Researcher: A glutamine sits among mostly nonpolar neighbours on a helix of our target, a PaaI family thioesterase from Rhizobium sp. TH135. The binder is a 64-residue minibinder.

Target: MADLLPFELQPPILGQITLTASPTDDFHNLVGTVHGGWIMTMLDTAMALAAQTTLAAGEACMSHETSAKFVKPVRSNAGPVTITGRVISRGRSLITLDGQVQDQNGKLLAHGTSTCVVMAV

Starting binder: QSRIERIAETAKNMINILESELKKFDEAAASGDGDEEDEEARELLESMLENASENYESIVKKLQ

The predicted pose of the binder on its target:
């Protein structure tokens, strides 16, 4: 069973989401490096929430593509990281997003992009 | 599977996240930490939840 990863949502604004989370999963990272799945999940969550802020009544979006690059290892127990999700552009039927993971000093640890298709529901 | 089913799953997951976050937000407000920026954020969260909930209800009707 996959565990729900805890995070704190900072007050959202239209098109922008900021999460704070502390990576604490040590089971697959014997050398103290956080598993990439956790990072992908946090980036995807932040970008999905950012897209959600832009949807009008009767609109839904479905993720079409999500990708990420890992710039530096995220260490377990190194303290909280900041995950941002941001709407880059919103067209009639397409939302383009980016996101990033930063350490406490603002250093980039990972970043990603996503594309969502807007559908009438 | 089908696109309509994936949209329903996405809406349900979004509802769960937003309900949890609104509860945290309301608990912080009850302790006296709220300000105008927090109220605008709360209104945005409520709007997001309303949208996700309406999407889920609409989709469930289509899947019956």
């Amino acid at each position: 069973m996959a565990d729900l990863l805890p995070f704190e949502l900072q007050p959202p604004i239209l098109g922008q989401i900021t999460l704070t989370a502390s990576p604490t999963d040590d089971f697959h990272n014997l050398v103290g490096t956080v598993h990439g799945g956790w990072i992908m999940t946090m980036l995807d969550t932040a970008m999905a929430l950012a897209a959600q802020t832009t949807l009008a009544a009767g609109e839904a979006c479905m993720s079409h593509e999500t990708s990420a690059k890992f710039v530096k290892p995220v260490r377990s127990n190194a303290g909280p990281v900041t995950i941002t999700g941001r709407v880059i552009s919103r067209g009639r039927s397409l939302i383009t997003l980016d996101g990033q993971v930063q350490d406490q000093n603002g250093k980039l640890l990972a970043h990603g992009t996503s594309t969502c298709v807007v559908m009438a529901v | 599977q089908s696109r309509i089913e994936r949209i329903a799953e996405t809406a349900k997951n979004m509802i769960n996240i937003l309900e949890s976050e609104l509860k945290k937000f309301d608990e912080a407000a009850a302790s006296g930490d709220g300000d105008e920026e927090d109220e605008e954020a709360r209104e945005l969260l409520e709007s997001m939840l309303e949208n996700a909930s309406e999407n889920y209800e609409s989709i469930v009707k289509k899947l019956q």

Modeller: Every structure and outcome here is computed from predictions of the interface, not measured. Each trial makes substitutions in the template, meaning the best binder so far.

Researcher: Would swapping the template for the I17F, L44Q variant improve our hit?

Modeller: No, a large predicted setback. Binder I17, on helix 1, rests against target L49, while L44, on helix 2, meets target P12, I13 and T53. The variant cannot be placed reliably. Polar glutamine may suit that largely nonpolar patch poorly, or phenylalanine may be too bulky.

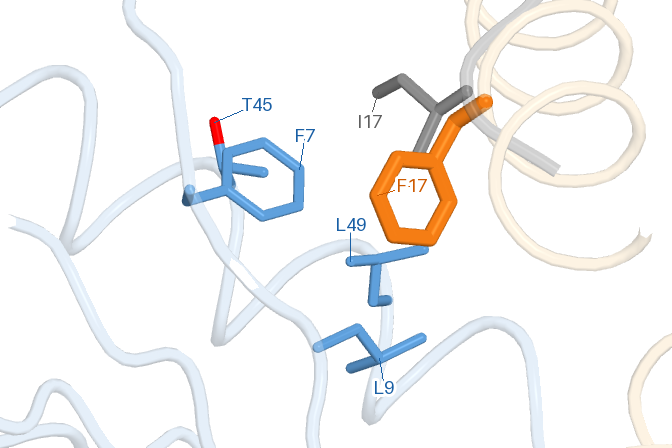
I17F laid onto the template's pose, with the old side chain gray, the new one orange, and target F7, L9, T45 and L49 blue. Only one of the repeated predictions is pictured each time, with dashes for its possible hydrogen bonds; some don't hold up in repeat predictions, and the text doesn't count them.

Researcher: Does E21F with A41G improve, impair or maintain binding?

Modeller: It likely improves it. Binder E21 lies against target L9, whereas F21 reaches target F7 too, plausibly because a ring suits these oily side chains better than a carboxylate. Binder G41 only grazes target P11 and P12, where alanine packs, and binder L45 gains target L9. Neither substitution can take sole credit, and both enter the template.

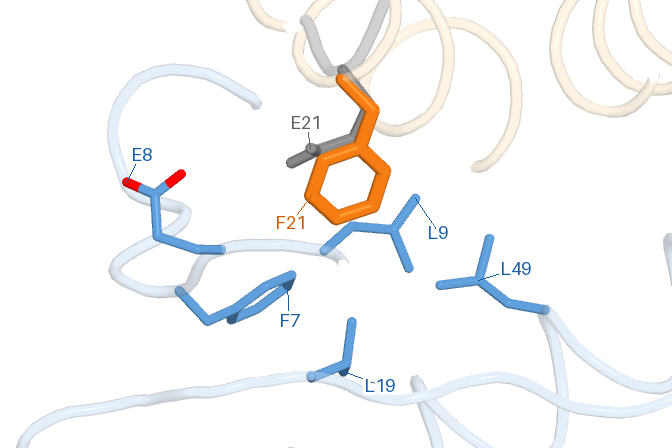
E21F beside target F7, L9, L19 and L49.

Researcher: Is binding stronger or weaker with R6K and F25Y?

Modeller: Weaker, by prediction, so the template stays. On helix 1, either basic residue at position 6 meets target M62, and either ring at 25 meets target P11. These unchanged contacts don't explain the decline.

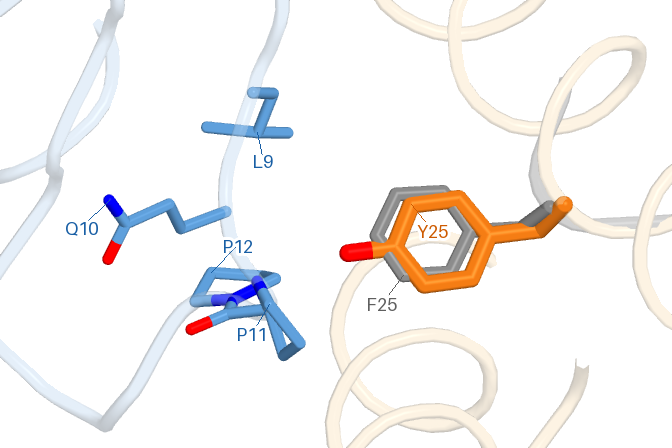
F25Y beside target L9, Q10, P11 and P12.

Researcher: If we introduce F21Y and N51W, should the binder improve?

Modeller: No, expect a steep decline. Binder F21 sits against target F7 and L9, and binder N51 hydrogen-bonds to target Q52 and the backbone of A56 and E59. No dependable complex emerges for the variant. Tryptophan probably cannot reproduce the small amide's bonds, though tyrosine's hydroxyl may also contribute.

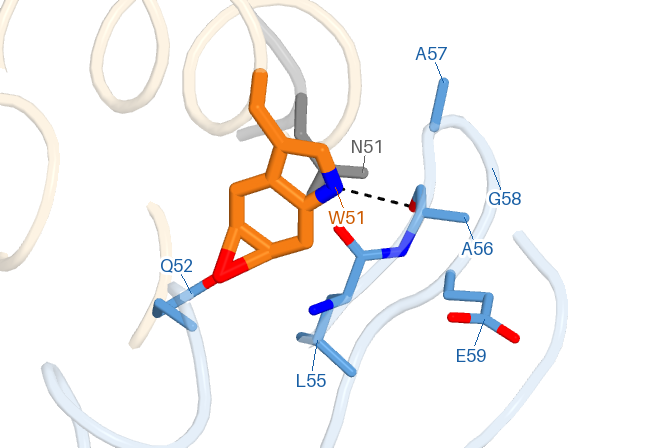
N51W near target Q52, A56, G58 and E59.

Researcher: Would the M48E, N55S variant be an improvement on the template?

Modeller: No, a major predicted setback. On helix 2, M48 covers target L49, Q52 and T53, while N55 hydrogen-bonds to the target's E59 backbone and touches its V121. The variant's placement is uncertain. Burying glutamate's charge is probably costly, and serine may be too short to replace asparagine.

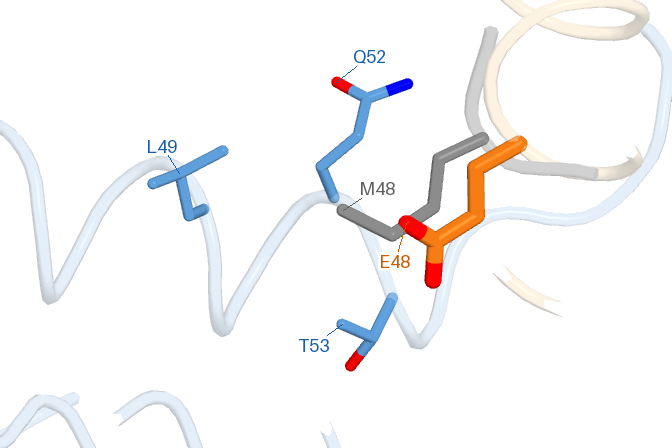
M48E laid onto the template's pose, with target L49, Q52 and T53.

Researcher: What is your estimate for R3S with T10I?

Modeller: It likely impairs binding. Binder T10 only brushes target C61, and I10 settles against target M62. However, binder R3 leans on target M119, whereas S3 has no lasting partner. Losing arginine's long chain may outweigh the new contact.

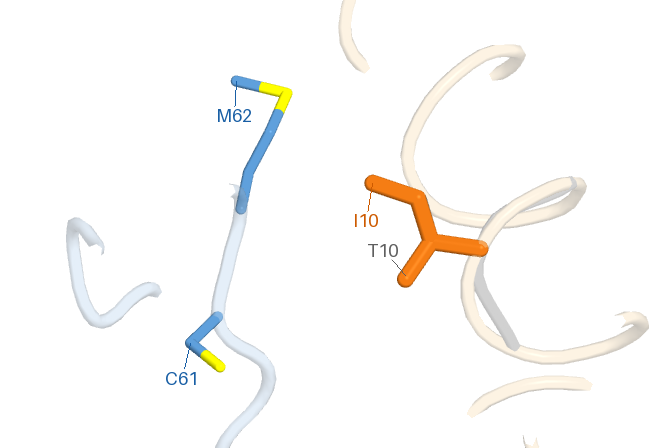
T10I beside target C61 and M62.

Researcher: Stronger or weaker with L44H and N51F?

Modeller: Far weaker in the prediction, with no trustworthy binding arrangement. Histidine brings polarity where binder L44 meets target P12, I13 and T53. Phenylalanine's side chain cannot make binder N51's hydrogen bonds to target Q52, A56 and E59. Either could be responsible.

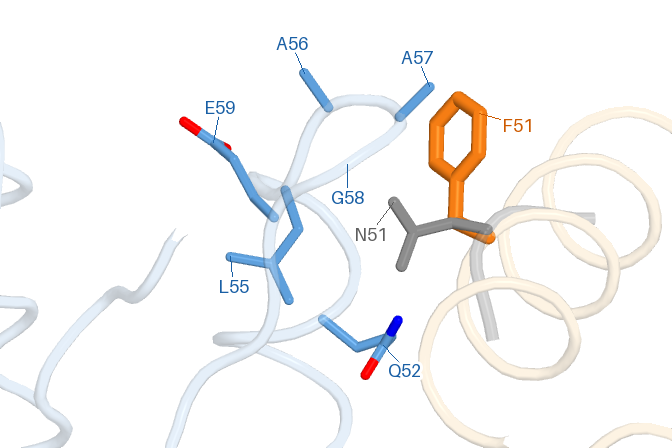
N51F near target Q52, A56, G58 and E59.

Researcher: Should we expect a gain from R3L and F25A?

Modeller: No, expect a decline. Binder position 3 trades packing against target M119 for a glancing touch on target M62. Binder F25 rests on target P11, but A25 makes no steady contact. Aromatic rings stack well on proline, so that loss may matter, although it isn't isolated.

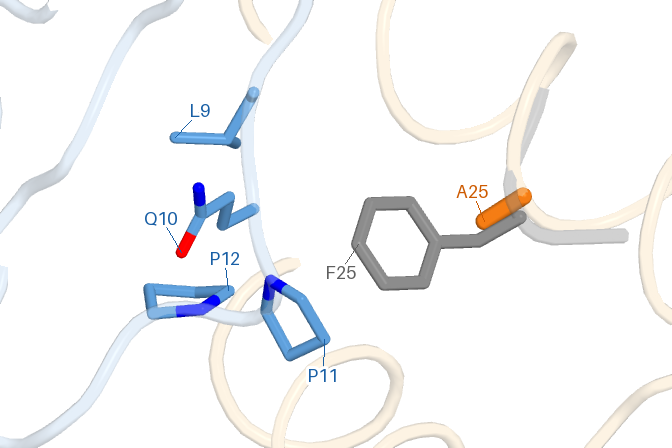
F25A beside target L9, Q10, P11 and P12.

Researcher: Would switching to the L44V, M48I variant improve our hit?

Modeller: No, a large computed setback. Binder V44 keeps target P12 but loses I13 and T53, and binder I48 keeps target Q52 and T53 but loses L49. Elsewhere, binder L18 gains target L49 and binder F21 gains target E8 and L19, while binder R6 and L45 leave target M62 and P12, respectively. Side chains that branch beside the backbone may lack the reach needed here.

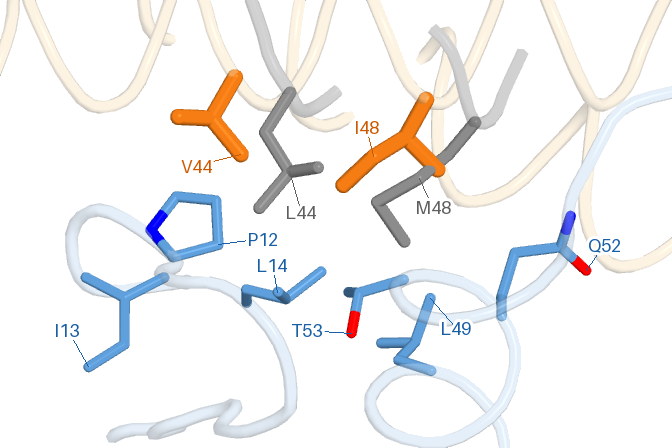
M48I and L44V with target P12, I13, L49, Q52 and T53.

Researcher: Do M14Y and F25Y improve, impair or maintain binding?

Modeller: They likely impair it. Binder M14 spans target A48, L49 and Q52, and tyrosine loses Q52. Binder Y25 retains target P11, and binder N51 adds a hydrogen bond to the target's G58 backbone. Flexible methionine may fit better than a rigid ring, but F25Y now appears in two declines and could be the cause.

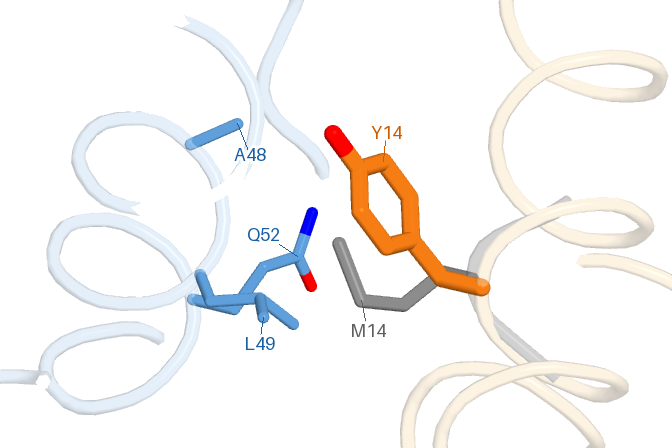
M14Y beside target A48, L49 and Q52.

Researcher: Which word fits G41R with L45K, stronger or weaker?

Modeller: Much weaker, as modelled, and the variant has no clear docking position. Binder G41 skims target P11 and P12, and binder L45 nestles against target L9 and P12. Long, positively charged side chains probably suit this nonpolar loop badly.

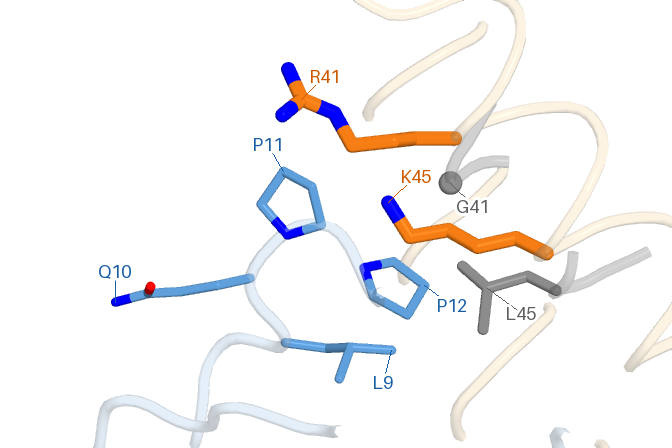
L45K and G41R near target L9, Q10, P11 and P12.

Researcher: If we introduce L18I and M48L, should the binder improve?

Modeller: No, expect a sharp decline. Binder position 18 grazes target L49 either way. Binder L48 keeps target Q52 and T53 but loses L49, and binder L44 loses target T53, although binder F21 gains target L19. Both branched replacements at 48 miss target L49, suggesting that methionine's reach matters, though neither is tried alone.

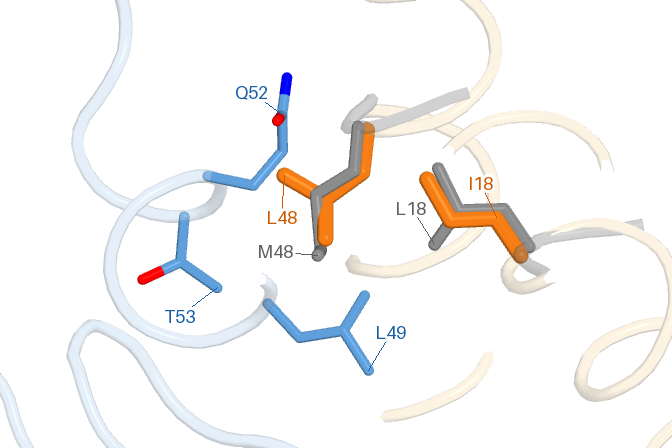
M48L and L18I with target L49, Q52 and T53.

Researcher: Would trading the template for the L18N, K24R variant help?

Modeller: No, a severe predicted setback, with no reliable placement. Binder L18 only brushes target L49, and binder K24 only brushes target F7 and E8, so the contacts explain little. Asparagine might destabilize helix 1 or the binder's core.

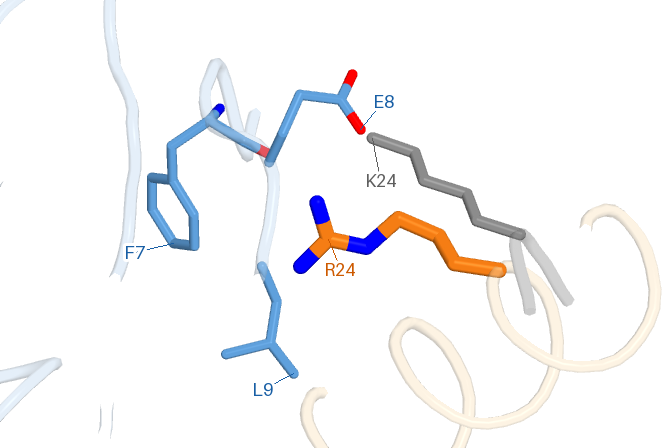
K24R laid onto the template's pose, with target F7, E8 and L9.

Researcher: How do you estimate E37K with S58D affects binding?

Modeller: It likely maintains it, and the template stays. Before and after, binder position 37 skims target P11 and position 58 skims target V121. Both probably remain exposed enough to tolerate a change in charge.

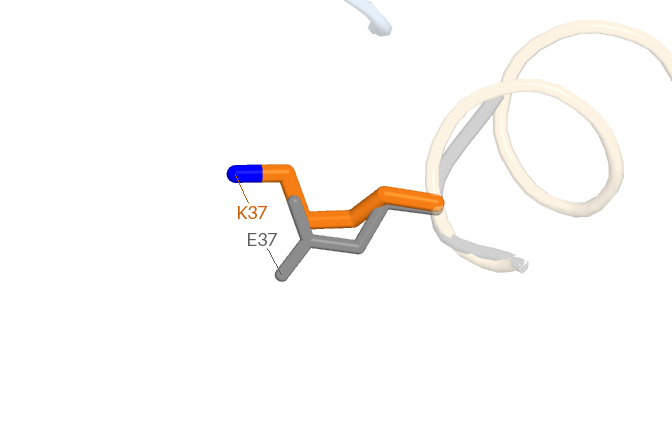
E37K, with no target residue near enough to be drawn.

Researcher: Is binding stronger or weaker with I7L and S58T?

Modeller: Stronger, by prediction. Binder I7 meets target M119, while L7 also reaches target M62. Binder T58 packs against target V121, which serine merely grazes. Leucine's shape and threonine's extra methyl may each add nonpolar contact, and both join the template.

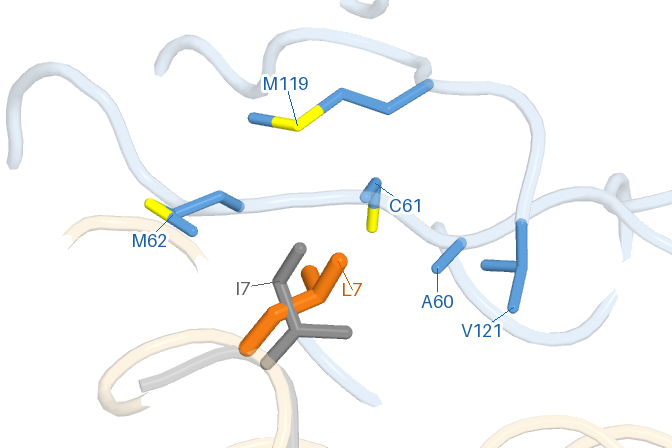
I7L near target C61, M62, M119 and V121.

Researcher: Should we expect the binder to improve with N16R and D38I?

Modeller: Yes, improvement is expected, and both are kept. Binder position 16 has no steady partner before or after, and position 38 still only brushes target P11. Binder F25 gains target P12, perhaps through a small shift, but the substituted residues' own contacts don't explain the gain.

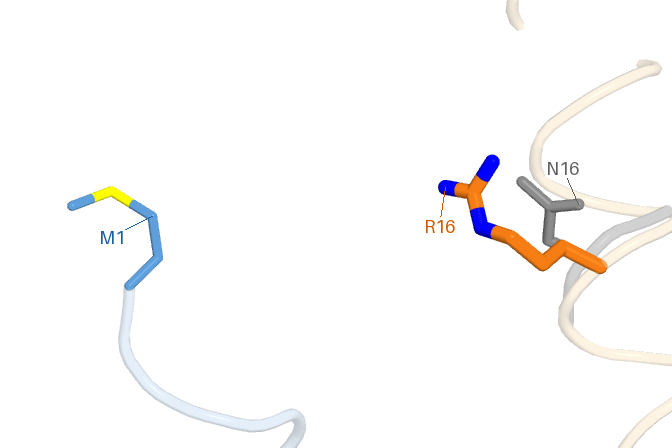
N16R with target M1.

Researcher: Which design is best overall?

Modeller: The one carrying E21F, A41G, I7L, S58T, N16R and D38I. It is predicted to bind far better than the start, with a confidently modelled interface.

Final binder: QSRIERLAETAKNMIRILESFLKKFDEAAASGDGDEEIEEGRELLESMLENASENYETIVKKLQ

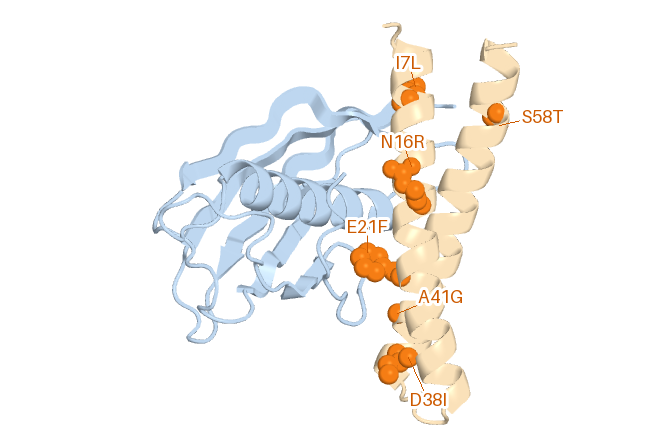
The final complex, with the target pale blue, the binder pale orange, and side chains that differ from the start as orange spheres.

Researcher: What does this target want from a binder?

Modeller: The predictions favor a nonpolar centre, with binder M14, I17, L44 and M48 covering the target helix around L49, Q52 and T53. On one side, they favor phenylalanines at binder 21 and 25 and leucine at 45, against the target loop from F7 to P12. On the other, they favor binder R3, R6 and L7 over target M62 and M119, and binder T58 and I59 against target V121. Small amides at binder 51 and 55 supply hydrogen bonds to the target's E59 backbone.

Because the substitutions come in pairs, individual blame is inferred. Still, the predictions argue against polar or charged residues at binder 18, 44, 45 and 48, shorter reach at 3, 25, 44 and 48, tyrosine at 25, and aromatic rings at 51.